# Fitting a nanobody to an ABC transporter from Sharpea azabuensis

A protein surface that mixes acidic and greasy side chains poses two problems at once. Its carboxylates need polar partners if they are to give up water, while the hydrocarbon beside them needs a closely fitting cover. Such a patch, built from loops and stretches of helix, is the site here, on an ABC transporter from Sharpea azabuensis (the sequence may represent just one domain). All structures and binding outcomes below come from computation, not measurement.

Target sequence: MARFDGTVLENICLWNSPDQNLIPSVLEDSGLKDINHIFSDGLDTMICEGGKNLSGSQKQRIAIARALYAKKAILVH

Starting nanobody, 115 residues: QVQLQESGGGLVQAGGSLRLSCAVSGITFSRGLMYWYRQAPGKQRELVAIIFSGGDIKYADSAKGRFTISRDNTKNTVYLQMDNLKPEDTAVYYCNAWKKLSEYWGQGTQVTVSS

Numbering runs sequentially along each chain and follows no antibody scheme. Substitutions are always in the nanobody, and each mutant is built from and compared with the reference, meaning the best design so far.

## The loops facing Glu10, Gln20 and Asp44

The first mutant has proline in place of Leu33 in CDR1 and valine in place of Glu103 in CDR3. The starting design has no reliable pose, so neither old residue has a known partner. The pair is computed to be favorable and becomes the reference. Pro33 rests against the target's Glu10, and Val103 against its Gln20. A stiffer CDR1 or one less negative charge near an acidic surface could help, but this mutant cannot separate the two.

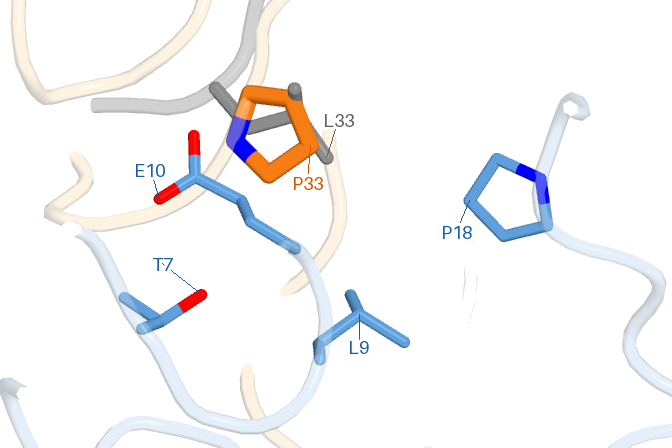
Proline in place of Leu33 near the target's Thr7, Leu9, Glu10 and Pro18, with the old side chain gray, the new one orange and target residues blue. Dashes in these pictures mark polar contacts in a single prediction; the text goes by what most predictions agree on, which may be fewer bonds.

Next comes arginine in place of Gly32, a CDR1 residue that only grazes the target's Thr7 and Glu10. The result is a predicted gain, and Arg32 is kept. It forms a salt bridge with the target's Asp44 as the binder's Lys99 loses its own, while the binder's Asp56 and Lys58 engage the target's Trp15. Arginine probably supplies a better placed charge for this loop carboxylate.

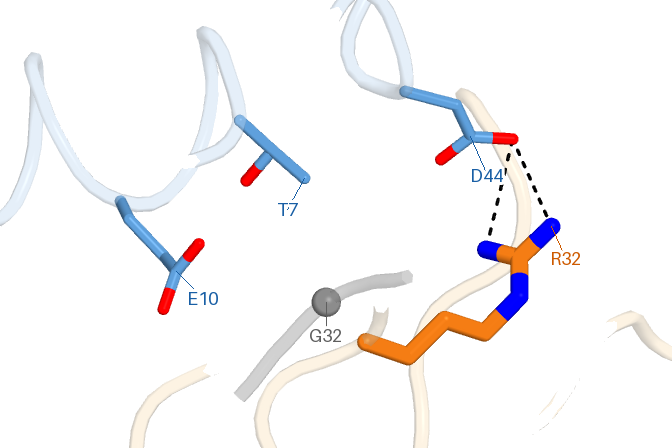
Arginine in place of Gly32, with the target's Thr7, Glu10 and Asp44.

One mutant combines glycine in place of Arg31 (CDR1), glutamate in place of Asp56 (CDR2) and proline in place of Val103. The old residues lie against the target's Met46, Trp15 and Gln20, respectively. Together the changes are computed to be unfavorable. Pro103 still meets Gln20, but Gly31 hardly reaches Met46, and Glu56 leaves Trp15 to brush the target's Phe4. Thinner coverage of these greasy side chains may be the cost.

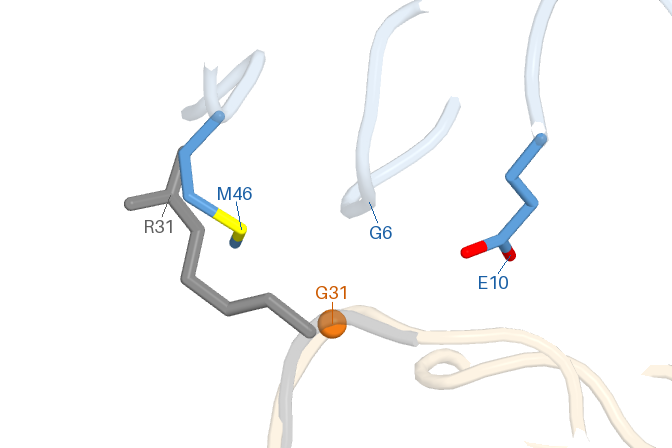
Glycine in place of Arg31, with the old binder laid onto the new pose near the target's Gly6, Glu10 and Met46.

Leucine in place of Pro33 restores the original residue where the ring meets the target's Glu10. A predicted loss follows, and proline stays. Leu33 touches Glu10 and adds a backbone hydrogen bond to it, yet the pose shifts and the binder's Asp56 and Lys58 lose their contacts with the target's Trp15. Proline's restricted backbone may matter more than the extra bond.

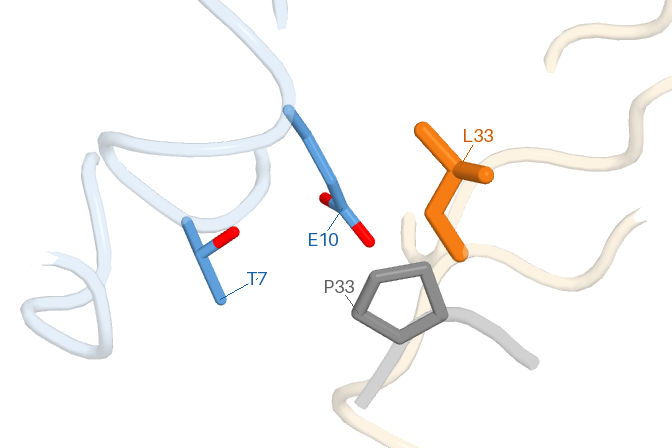
Leucine in place of Pro33, beside the target's Thr7 and Glu10.

## CDR2 and its neighbors along the Trp15 loop

Threonine in place of Ser53 in CDR2 comes with tyrosine in place of Lys100 in CDR3. Ser53 hydrogen bonds to the target's Glu10 through side chain and backbone; Lys100 forms a salt bridge with its Asp41 and a backbone hydrogen bond to its Asp44. This combination is computed to be unfavorable. The pose moves, with Thr53 keeping its bonds and reaching the target's Met46, and Tyr100 lying against the target's Leu43. Losing the charge pair is a plausible cause, though threonine may contribute.

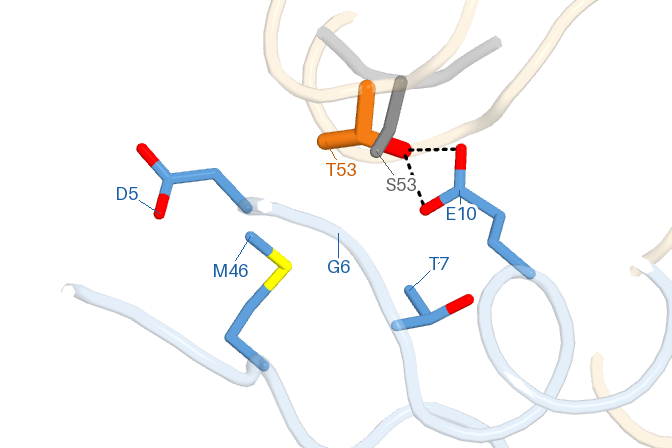
Threonine in place of Ser53, with the target's Asp5, Gly6, Thr7, Glu10 and Met46.

Tyrosine in place of Phe52 adds a hydroxyl to a CDR2 ring that sits among the target's Phe4, Glu10, Leu14 and Trp15. The predicted loss is large. No dependable pose remains, so there are no new contacts to interpret. Perhaps the hydroxyl cannot be accommodated with the surrounding binder residues as they stand.

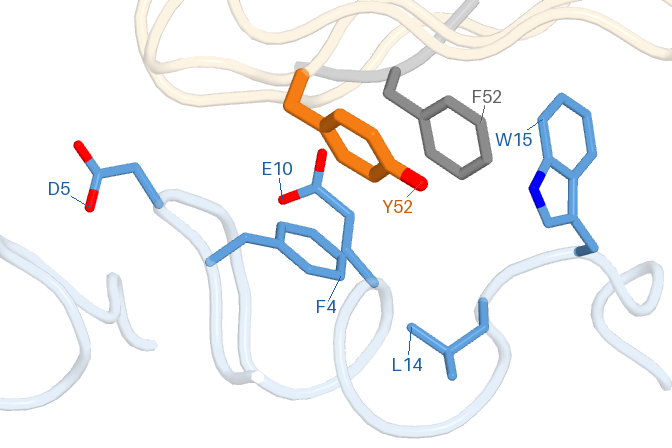
Tyrosine in place of Phe52, with the target's Phe4, Asp5, Glu10, Leu14 and Trp15.

Leucine in place of Phe29 alters a CDR1 position with no consistent target contact. It brings a large predicted gain and joins the reference. Leu29 makes no steady contact either, but the binder's Tyr35 and Tyr37 now engage the target's Ser17, and its Trp105 hydrogen bonds to the target's Gln20. The effect appears indirect, possibly through the way CDR1 folds against the nanobody core.

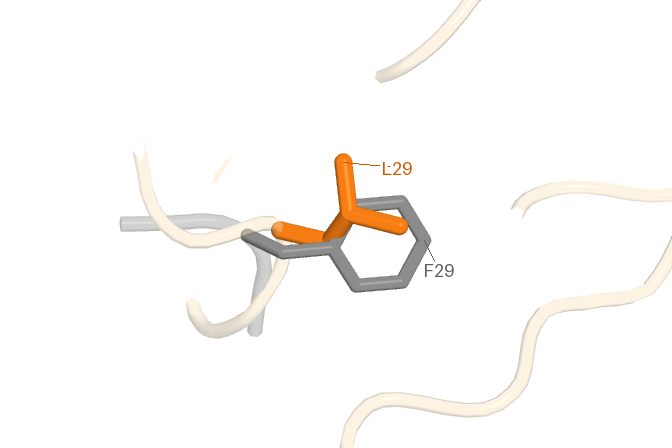
Leucine in place of Phe29, with no target residue close enough to be drawn.

In this new background, leucine in place of Pro33 again removes the ring lying against the target's Glu10. The change is computed to be strongly unfavorable. The complex no longer settles into a reliable pose, which supports the idea that proline holds CDR1 in a useful shape.

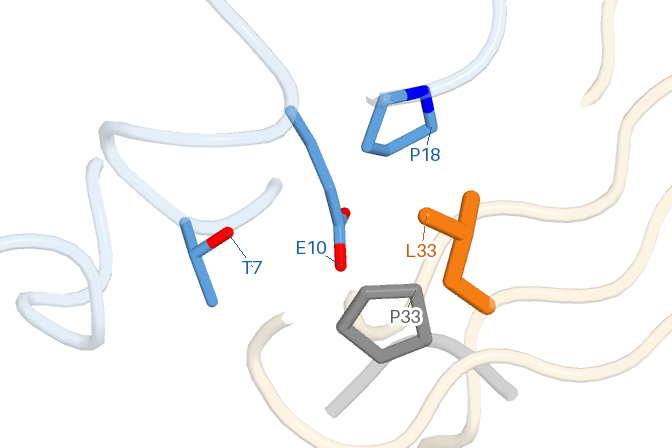
Leucine in place of Pro33, near the target's Thr7, Glu10 and Pro18.

Tyrosine in place of Arg32 swaps the salt bridge partner of the target's Asp44 for a neutral aromatic. The outcome is a large predicted loss. Tyr32 both touches and hydrogen bonds to Asp44, while the binder's Arg31 comes off the target's Met46. Since arginine outperforms both glycine and tyrosine, this carboxylate seems to call for a positive charge.

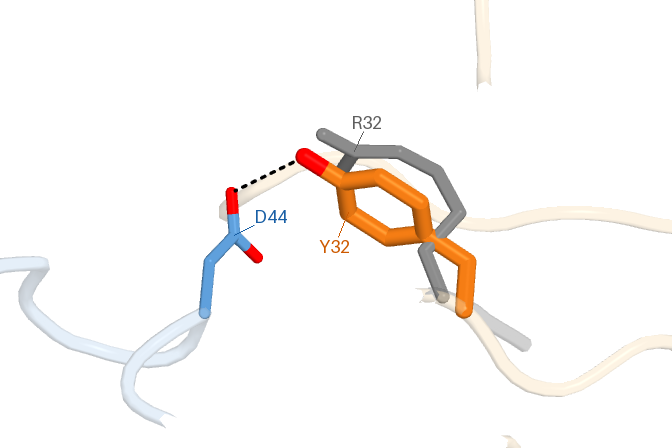
Tyrosine in place of Arg32, facing the target's Asp44.

Leucine in place of Pro33 is now paired with tyrosine in place of Phe52. Both old residues touch the target's Glu10, and Phe52 also meets its Phe4 and Trp15. The pair is computed to be highly unfavorable. Leu33 stays on Glu10, and Tyr52 hydrogen bonds to the backbone of the target's Leu14, but both Tyr52 and the binder's Asp56 are off Trp15. The missing proline could be enough to explain the result.

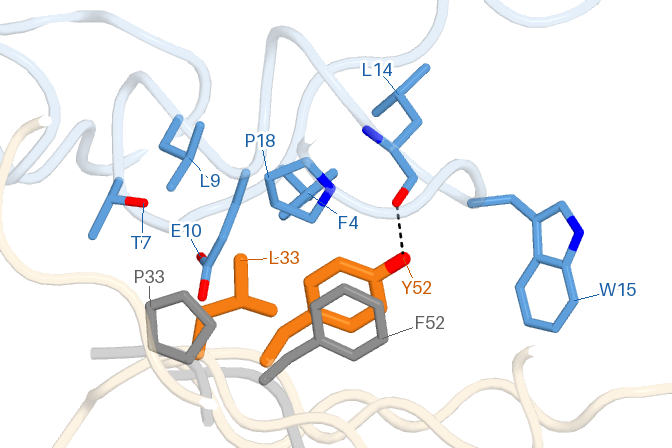
Tyrosine in place of Phe52 and leucine in place of Pro33, with the target's Phe4, Glu10, Leu14 and Trp15 among the residues drawn.

## The surface around Leu43 and Met46

Methionine in place of Leu101 changes a CDR3 side chain nestled against the target's Ile35 and Leu43. The calculation gives a predicted loss. Met101 keeps Leu43 but trades Ile35 for the target's Pro24 and Leu27, and the binder's Trp105 loses its bond to the target's Gln20. Compact, branched leucine may seat CDR3 better than a longer, more flexible chain.

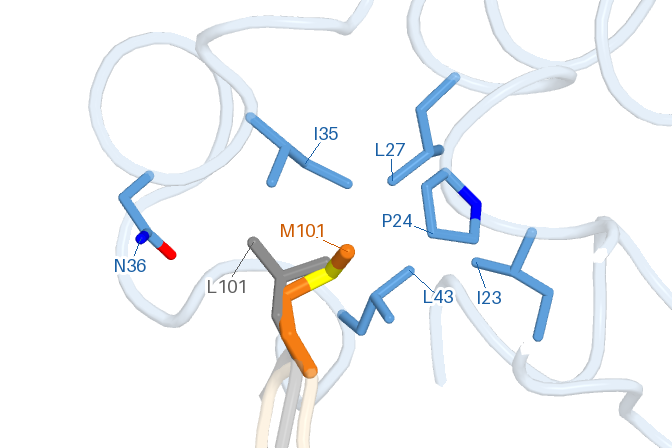
Methionine in place of Leu101, with the target's Ile23, Pro24, Leu27, Ile35, Asn36 and Leu43.

Leucine in place of Arg31 and tyrosine in place of Lys99 remove positive charges that lie against the target's Met46 and skim its Asp44, respectively. A large predicted loss results. The new side chains make only glancing contact, and the binder's Lys100 loses its salt bridge with the target's Asp41. Even lightly engaged basic residues may help near this acidic loop, although their separate roles are unresolved.

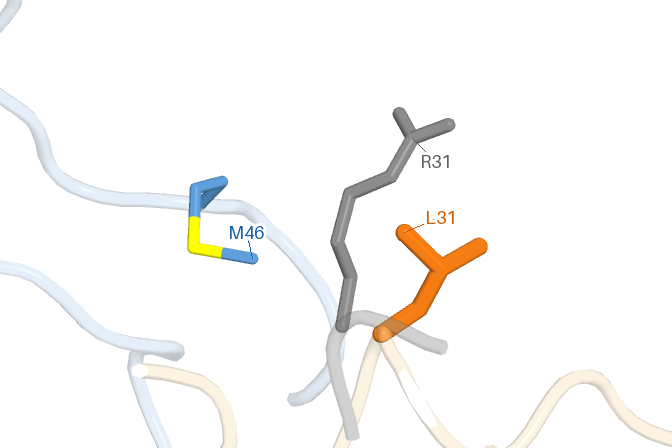
Leucine in place of Arg31, beside the target's Met46.

## The stretch from Leu14 to Gln20

The next mutant carries isoleucine in place of Tyr35 (CDR1), tyrosine in place of Phe52 and leucine in place of Ile57 (CDR2). On the target, Tyr35 covers Ser17 and Pro18, Phe52 meets Phe4, Glu10 and Trp15, and Ile57 just brushes Trp15. The set is computed to be favorable, and all three are carried forward. Ile35 keeps Pro18 and Leu57 remains marginal. Tyr52 hydrogen bonds to the target's Leu14 backbone while retaining Glu10 and Trp15, and the binder's Pro33 reaches the target's Leu9. A smaller residue 35 may let Tyr52 settle where it previously could not, but no mutant isolates that effect.

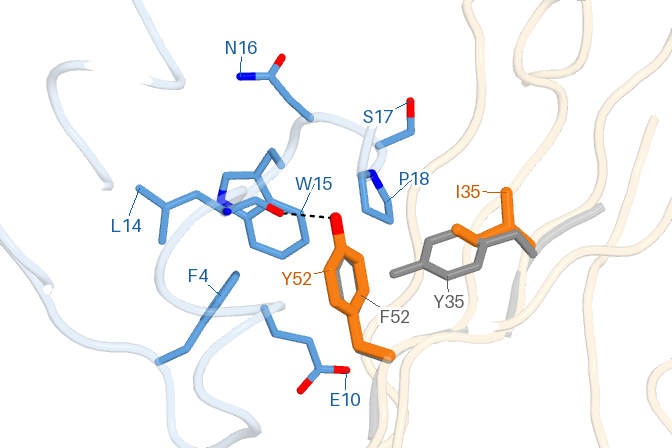
Tyrosine in place of Phe52 and isoleucine in place of Tyr35, with the target's Phe4, Glu10 and Leu14 through Pro18.

Phenylalanine in place of Tyr52 and glutamate in place of Val103 restore two starting residues. Tyr52 touches the target's Glu10 and Trp15 and bonds to its Leu14 backbone, while Val103 touches its Gln20. The predicted loss is large. The new residues keep the packing, but the Leu14 bond disappears, as does the bond from the binder's Trp105 to Gln20. The missing hydroxyl, the added negative charge or both could be responsible.

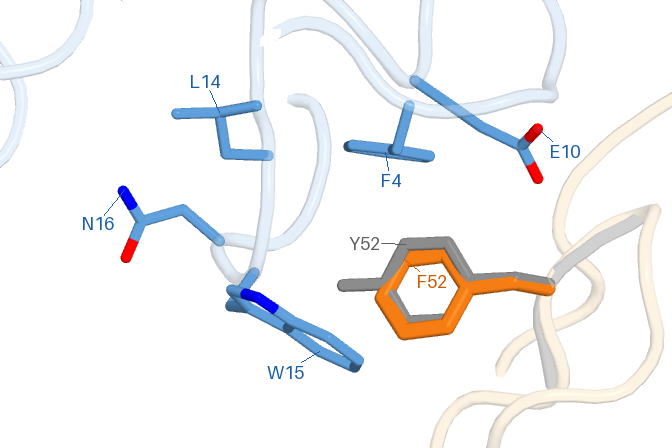
Phenylalanine in place of Tyr52, with the target's Phe4, Glu10, Leu14, Trp15 and Asn16.

Within CDR2, tryptophan in place of Ile50 accompanies histidine in place of Tyr52 and glutamate in place of Lys58. Ile50 rests on the target's Ser17, and Tyr52 and Lys58 both touch its Trp15 while bonding to the Leu14 and Trp15 backbone, respectively. This mutant is computed to be strongly unfavorable. Trp50 spreads over the target's Leu14, Asn16, Ser17 and Pro18, His52 hydrogen bonds to its Glu10, and Glu58 still touches Trp15. Both bonds to the loop backbone are gone, and broader coverage apparently does not compensate.

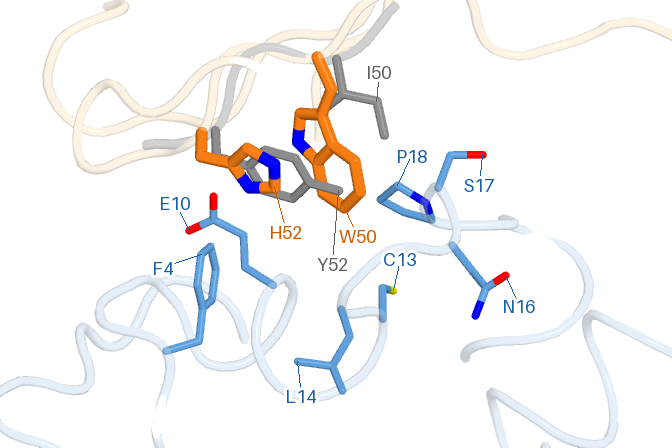
Tryptophan in place of Ile50 and histidine in place of Tyr52, with target residues including Phe4, Glu10, Leu14, Ser17 and Pro18.

## Contacts at Asp41, Glu10 and Trp15

Glycine in place of Lys100 is combined with glutamate in place of Val103. Lys100 pairs with the target's Asp41 and bonds through its backbone to Asp44; Val103 lies against the target's Gln20. The two give a predicted loss. Gly100 keeps only the backbone bond, Glu103 scarcely reaches Gln20, and the binder's Trp98 slips off the target's Leu43. Both changes make CDR3 more negative, which probably suits this surface poorly.

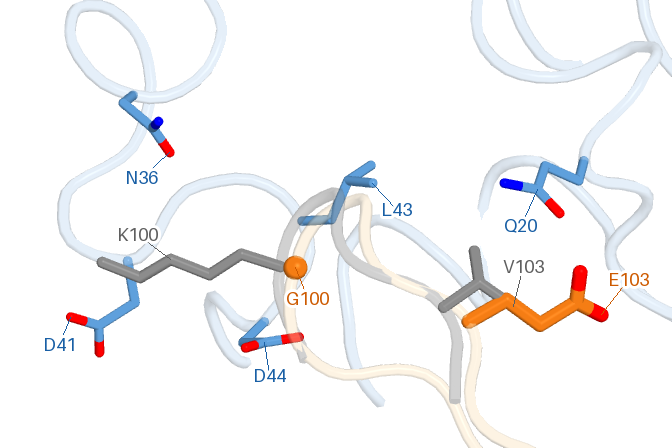
Glycine in place of Lys100 and glutamate in place of Val103, with the target's Gln20, Asn36, Asp41, Leu43 and Asp44.

Arginine in place of Ser53 replaces a hydroxyl that hydrogen bonds to the target's Glu10. It is computed to be unfavorable. Arg53 keeps the backbone bond to Glu10 but loses the side-chain bond, lying against the target's Met46 without forming a salt bridge. Positive charge evidently needs the right geometry, and small serine seems to fit better here.

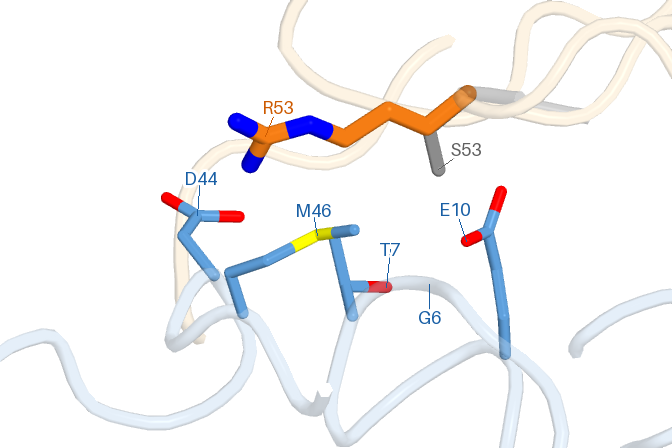
Arginine in place of Ser53, with the target's Gly6, Thr7, Glu10, Asp44 and Met46.

Alanine in place of Tyr52 removes the ring that touches the target's Glu10 and Trp15, along with the hydroxyl bonded to its Leu14 backbone. A large predicted loss follows. Ala52 retains only Trp15, and the binder's Pro33 loses the target's Leu9. In this background, a methyl group appears too small to bridge the helix and the loop.

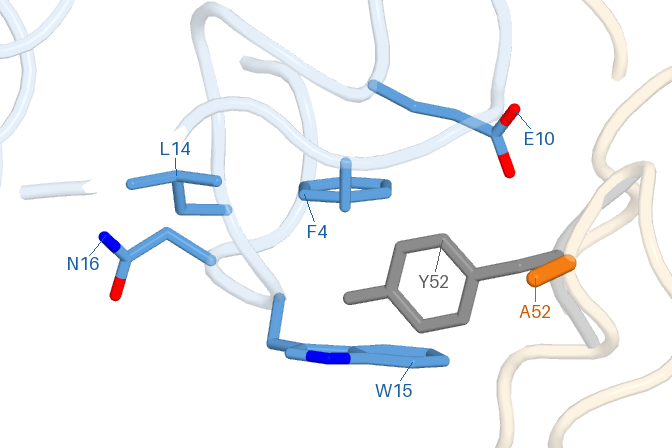
Alanine in place of Tyr52, with the target's Phe4, Glu10, Leu14, Trp15 and Asn16.

## What the target asks of a binder

The best design overall carries Leu29, Arg32, Pro33, Ile35, Tyr52, Leu57 and Val103. It shows a large predicted gain over the start, and its interface is modelled with confidence.

Final sequence: QVQLQESGGGLVQAGGSLRLSCAVSGITLSRRPMIWYRQAPGKQRELVAIIYSGGDLKYADSAKGRFTISRDNTKNTVYLQMDNLKPEDTAVYYCNAWKKLSVYWGQGTQVTVSS

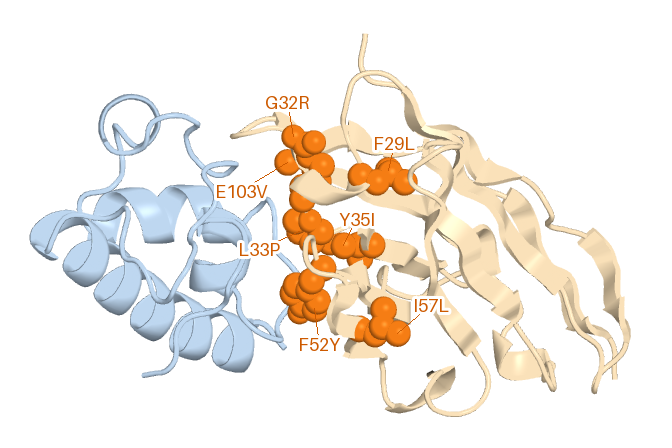
The final complex, with the target pale blue, the binder pale orange and side chains that differ from the start as orange spheres.

The predictions favor positive charge facing the target's acidic loop: Arg32 at Asp44, with Lys100 and, in the final model, Arg31 at Asp41. At the target's Glu10 they favor rigid Pro33 and small, polar Ser53. Along the target's Trp15 loop, the binder's Tyr52 and Lys58 bond to the backbone, Asp56 touches Trp15, and Leu47, Ile50 and Ile35 cover the target's Ser17 and Pro18. Tyrosine at 52 is favored only in the background containing Ile35 and Leu57.

In and just beyond CDR3, the favored side chains are largely hydrophobic. Trp98 spans the target from Leu9 and Pro18 to Ile23 and Leu43, though it is never varied. Leu101 fits the target's Ile35 and Leu43, while Val103 and Trp105 meet its Gln20. Away from the contact surface, leucine is preferred to phenylalanine at 29.

The predictions argue against leucine at 33, tyrosine at 32, arginine at 53, methionine at 101 and alanine at 52. Less directly, because the changes come in groups, they discourage removing basic residues or adding acidic ones at the interface. They favor a new contact mainly when the hold on the acidic loop and the Trp15 loop survives it.